Student: Which surface of bacterial dihydrofolate reductase does this minibinder cover?

Target: MKVSLIAAVAKNQVIGKEGTLPWHLPDDLKRFKRITMGHPIIMGRKTFESLGRALPGRLNIIISRTPEFHAPEGTVVARSLDEALKAAADAEEVFVIGGAQIYDLALSRADRLYLTMIDQEIAGDAFFPEWSFSEFREIFREEHTHPVPYTFLIYQRAV

Starting binder: SIREELKEFLELFKYFKENGVSKEILDKEYSKALIAYVFFSDPDEEDEKINKEITEIYNEMKQ

A model of the two together, with the target as the first chain:
């Protein structure tokens, strides 16, 4: 099973502000949907709450250690990343979709990084973890200029 | 329905245009509208038209 992280990241590593995205990239959201459709997705409780409901067409796995968290019908609650990965074990690829704590936990397990790199420093309070360019090889690049400059990149773990 | 949700967002954005709104609220509500359209609809021509109108109002107001 391939473990992939997918995120949009500002030049200063920001991925969020006050539980929401501090940018709007409609075509990037459409790409996110296309890439993740039909695959399990792993997220933290805060990320799920910001979406408001389970994403259709994908097994939604929510990491929460909070006893009061009630999973909606058709979702899976996991207490750890290991439990979440076990719940996704029959899939060819699983996508970690955030937030910051979950990316940090999952980075060492990642086979691929699907990154939208926004060419701006943007104020925020949640950050994508630092990762080593020597551990990953760029396998795809696509540049965009609208609505703001950004580059979509796929990195594969080099081993 | 998602169609009704998108229509409610359109009415909300028309209200913002007529009355003004803070940038913070405008951005948050546009994020919700965009998420509803992209993630929770299987859009037809009418859904696309509604989303386009919302987006035009948003872009006009954010400058």

Tutor: It covers a hydrophobic patch formed by the target's L29, F32, L51 and L55, bordered by H24, P26 and the positive K30, K33 and R53. All structures and binding outcomes here are computed, not measured. Each mutant is compared with the template, the best design so far.

Student: Take E5F, E24L and F39Y. Binder E5 forms a salt bridge with R53, E24 lies near the target's like-charged E18, and F39 fills the patch. Is this mutant preferred?

Tutor: No, the template is predicted to bind far better. The mutant has no reliable placement. Losing the bridge or burying a hydroxyl could be responsible.

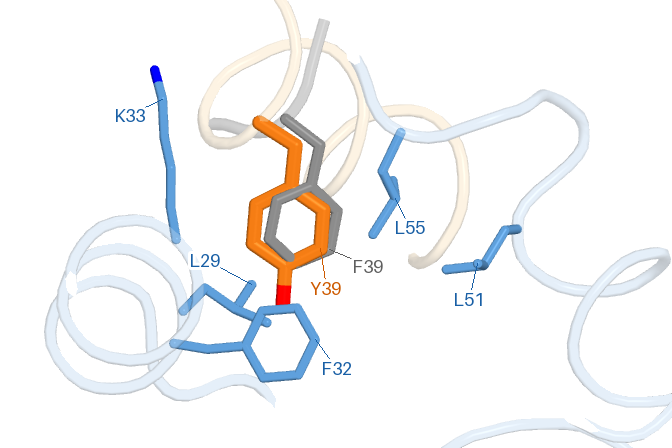
F39Y beside L29, F32 and L55, with the old side chain gray, the new one orange and target residues blue. Here and below, any dashes link polar atoms that lie close in one sampled model; the text follows the consensus of the predictions, so the two can differ.

Student: Are V38L and F40L favourable? Binder V38 touches L29 and K30, and F40 lies against the target's R53 through P56.

Tutor: No, they are predicted to be highly unfavourable, and the pose is uncertain. Leucine may not replace the ring's broad surface.

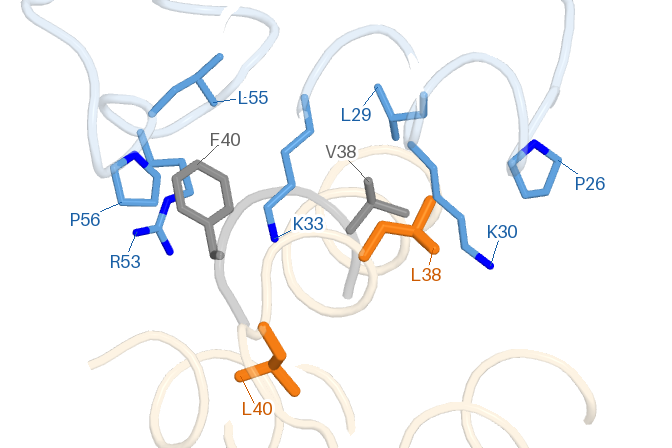
V38L and F40L with target L29, K30, R53 and P56.

Student: Binder S31 hydrogen-bonds to H24. If we make S31W and change both phenylalanines, with F39Y and F40Y, do we lose affinity?

Tutor: Yes, predicted affinity falls sharply. Without a trustworthy pose, crowding by tryptophan and poorly accommodated hydroxyls are only guesses.

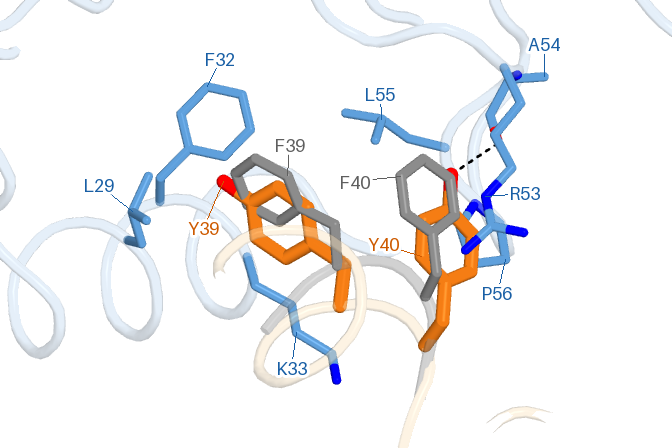
F39Y and F40Y with target L29, F32, L55 and P56.

Student: Do Y30W, L34V and Y58K compromise binding? Binder Y30 and Y58 both contact H24, while L34 rests on P26 and L29.

Tutor: Yes, severely in the prediction, with no dependable pose. Changing two partners of H24 while shortening L34 may undermine that edge of the site.

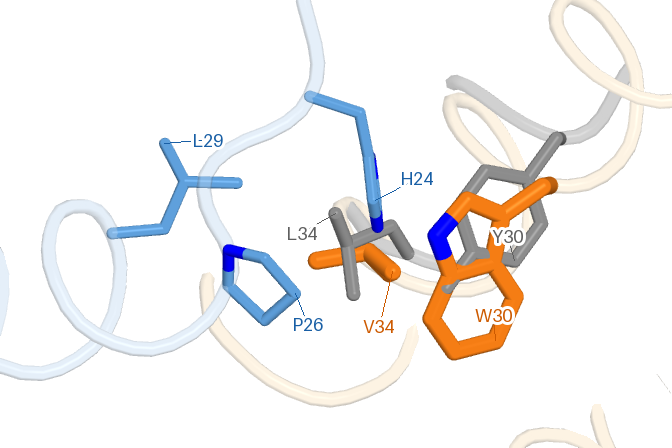
L34V and Y30W with target H24, P26 and L29.

Student: Would V38W, F39L and F40E be preferred? They replace the three neighbours spanning the patch.

Tutor: No, the template's predicted binding is far better. The mutant's position is unresolved, though a charge beside L55 and P56 could be costly.

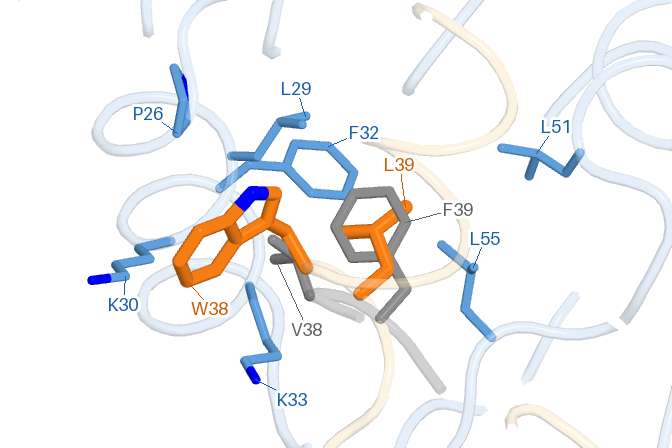
F39L and V38W with target L29, K30, F32 and L55.

Student: Is F39L with N59K favourable? F39 touches L29, F32, K33, L51 and L55; N59 has no lasting target contact.

Tutor: Yes, predicted binding improves greatly, making this the template. L39 keeps L29, F32 and L55, and binder L34 gains H24. Leucine may fit more comfortably, although K59 could contribute without touching the target. Evidently F39L can also be present in a large gain.

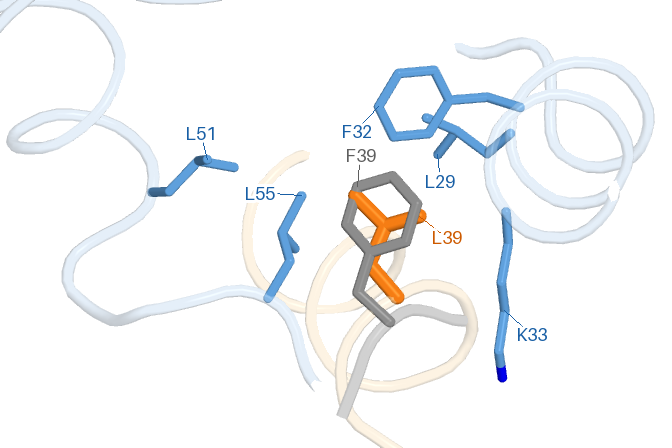
F39L among target L29, F32, K33, L51 and L55.

Student: With E5W, E24D and L39Q, we alter the R53 bridge, the acid near E18 and that new leucine. Do we lose affinity?

Tutor: Yes, computed affinity drops steeply. W5 merely leans on R53, and D24 is clear of the target. Q39 hydrogen-bonds to R58 and the L29 backbone, which may not repay burying a polar group.

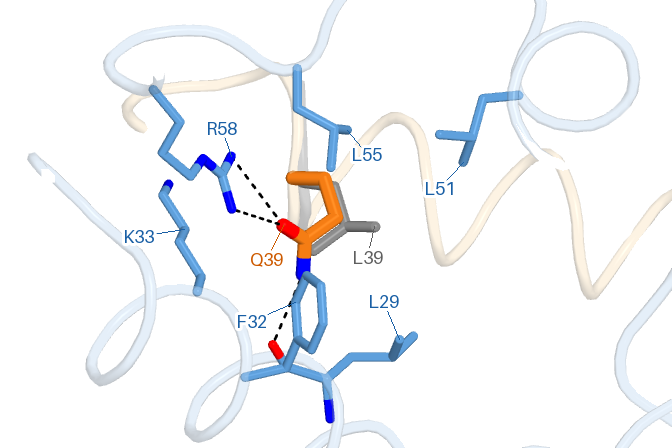
L39Q with target L29, F32, L55 and R58.

Student: Do L39F, P43E and K59E compromise binding? Of these, only L39 contacts the target.

Tutor: Yes, predicted binding weakens. F39 also reaches K33 and R58, but binder F40 loses L55 and S41 loses its backbone hydrogen bond to K33. The ring may displace its neighbours, though the added acids could matter too.

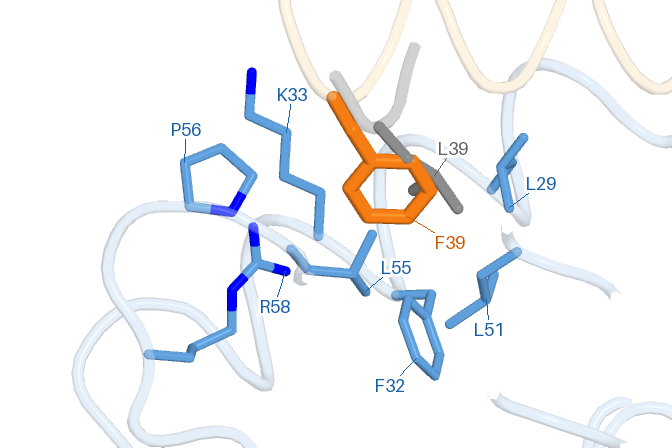
L39F with target L29, F32, K33, L55 and R58.

Student: Would I25E, E29Q and A36L be preferred? None of those binder residues steadily touches the target.

Tutor: Yes, this mutant is predicted to bind better and becomes the template. L36 only grazes R53 and the others stay clear, so contacts do not explain the gain.

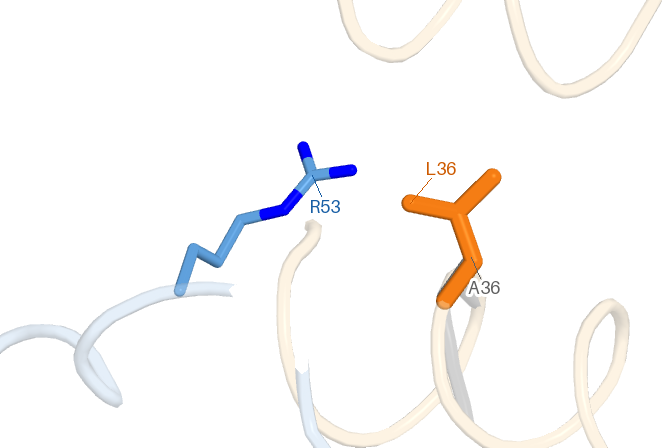
A36L near target R53.

Student: Are V38Q, F40V and S41E favourable? V38 touches L29 and K30, F40 now covers L51, R53, L55 and P56, and S41 bonds to K33.

Tutor: No, the prediction is strongly unfavourable, with no settled pose. Valine may be too small to cover for F40.

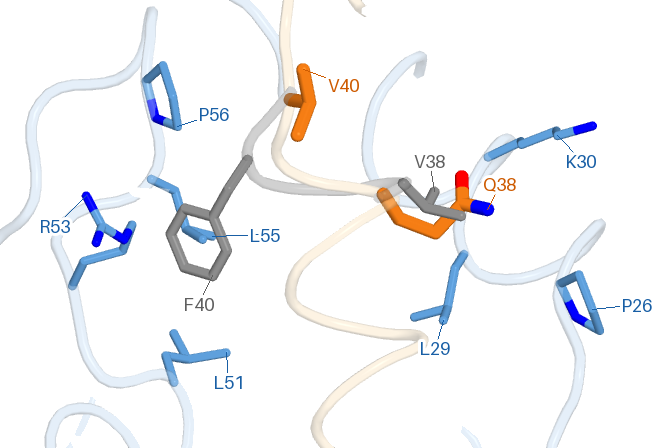
V38Q and F40V with target L29, K30, L51 and P56.

Student: If we make Q29E, Y30M and K52Q, do we lose affinity? Only Y30 touches the target, at H24.

Tutor: No, predicted affinity is about the same, and the template stays. M30 still meets H24, suggesting a ring is not essential there.

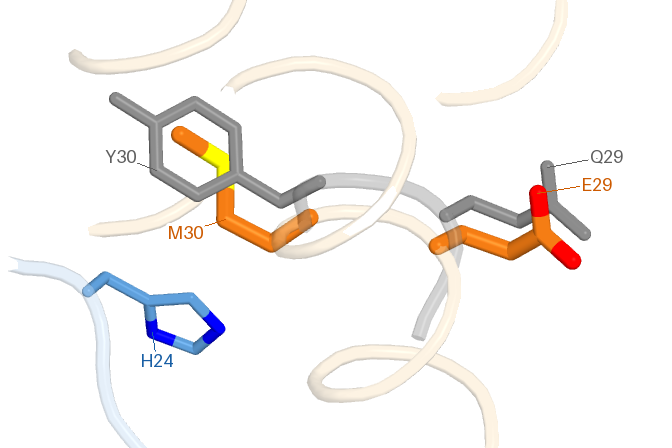
Y30M and Q29E with target H24.

Student: Do Y30T, S31D and L34I compromise binding? All three original residues contact H24, and L34 also touches P26 and L29.

Tutor: Yes, heavily in the model. D31 still hydrogen-bonds to H24, but T30 and binder D27 lose that histidine, and I34 loses L29. Side chains branching close to the backbone may lack the reach.

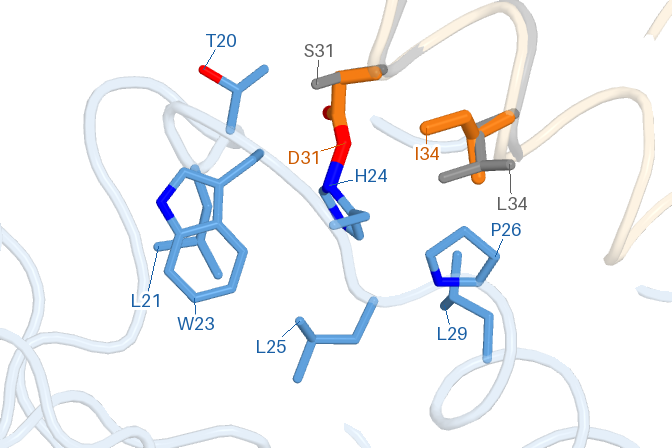
L34I and S31D with target H24, P26 and L29.

Student: Would V38L with F40H be preferred, replacing the valine on L29 and K30 and the ring on L51, R53, L55 and P56?

Tutor: No, the template is expected to bind far better. L38 adds P26, but binder L34 loses L29. H40 touches R53 and bonds to the L51 backbone while leaving L55 and P56, probably a poor trade for hydrophobic contact.

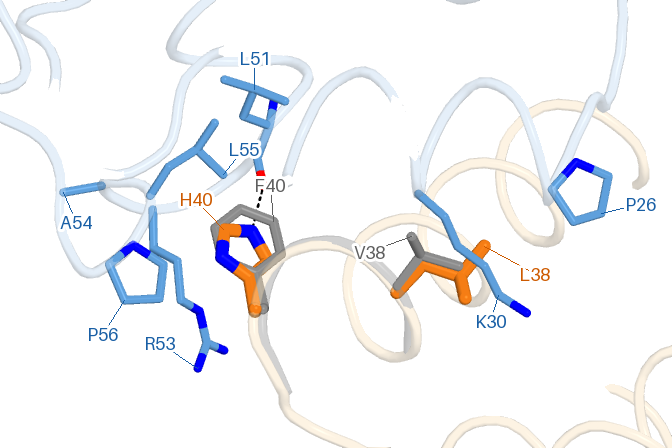
F40H and V38L with target P26, L51, R53 and P56.

Student: Are E5M, Y30R and V38F favourable? The originals bridge to R53, touch H24, and rest on L29 and K30, respectively.

Tutor: No, they are predicted to be unfavourable. M5 touches R53 without the charge pairing, and R30 keeps H24. F38 reaches P26, while binder L34 loses P26 and L29, perhaps crowded out. New contacts from binder I35 and L39 apparently do not compensate.

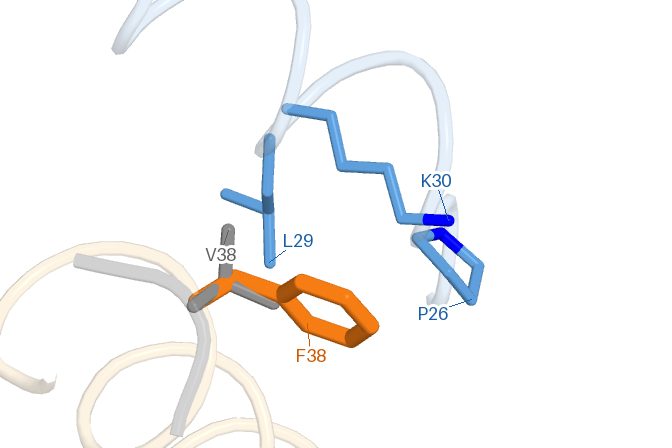
V38F with target P26, L29 and K30.

Student: Do we lose affinity with L34H and I35V? L34 spans H24, P26 and L29, while I35 just brushes L29 and L51.

Tutor: Yes, modelled affinity falls a long way. V35 brushes only L29. H34 keeps P26 and L29, but it, D27 and S31 all lose the target's H24, suggesting that leucine helps seat this helix.

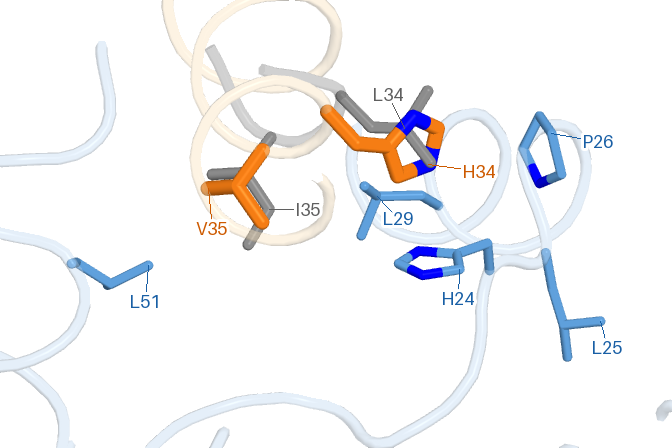
L34H and I35V with target H24, P26, L29 and L51.

Student: Do V38E, P43G and K52Q compromise binding? V38 touches L29 and K30, and its backbone bonds to K33; the others make no steady contact.

Tutor: No, predicted binding improves, and this becomes the template. E38 lies along P26, L29 and K30 and forms a salt bridge with K30. Binder I35 gains L21, and E24 no longer sits near E18. The bridge is a plausible cause, though no mutant isolates it.

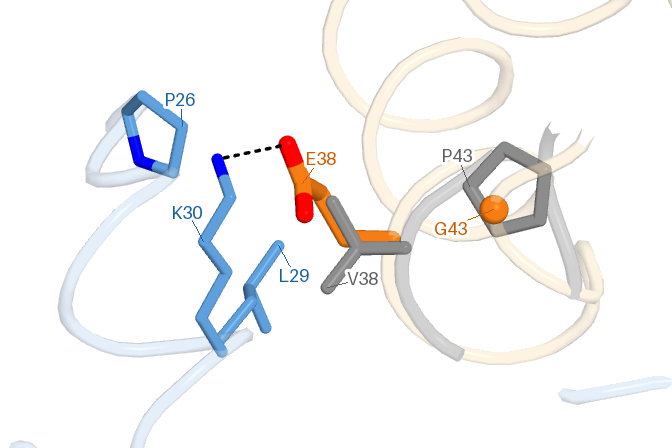
V38E and P43G with target P26, L29 and K30.

Student: Which design is best overall?

Tutor: That last one, predicted to bind far better than the start, with a confidently modelled interface. It carries I25E, E29Q, A36L, V38E, F39L, P43G, K52Q and N59K.

Final binder: SIREELKEFLELFKYFKENGVSKEELDKQYSKALILYELFSDGDEEDEKINQEITEIYKEMKQ

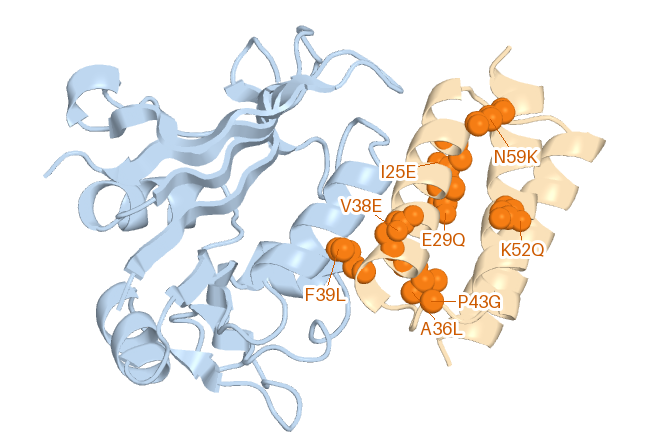
The final complex, with the target pale blue, the binder pale orange and changed side chains as orange spheres.

Student: So what does this target want?

Tutor: The predictions favour a hydrophobic core on the binder: leucine at 39 against L29, F32 and L55, phenylalanine at 40 across L51, R53, L55 and P56, and leucine at 34 over H24, P26 and L29. Around it, they favour glutamates at 5 and 38 paired with R53 and K30. Binder D27, Y58 and a long side chain at 30 hold H24, while small S31 bonds to T20 and the L21 backbone.

They disfavour replacing L34 or F40, polar groups at 39, bulky hydrophobic residues at 38 and losing the acid at 5. Since mutations always came in groups, each of these preferences is an inference.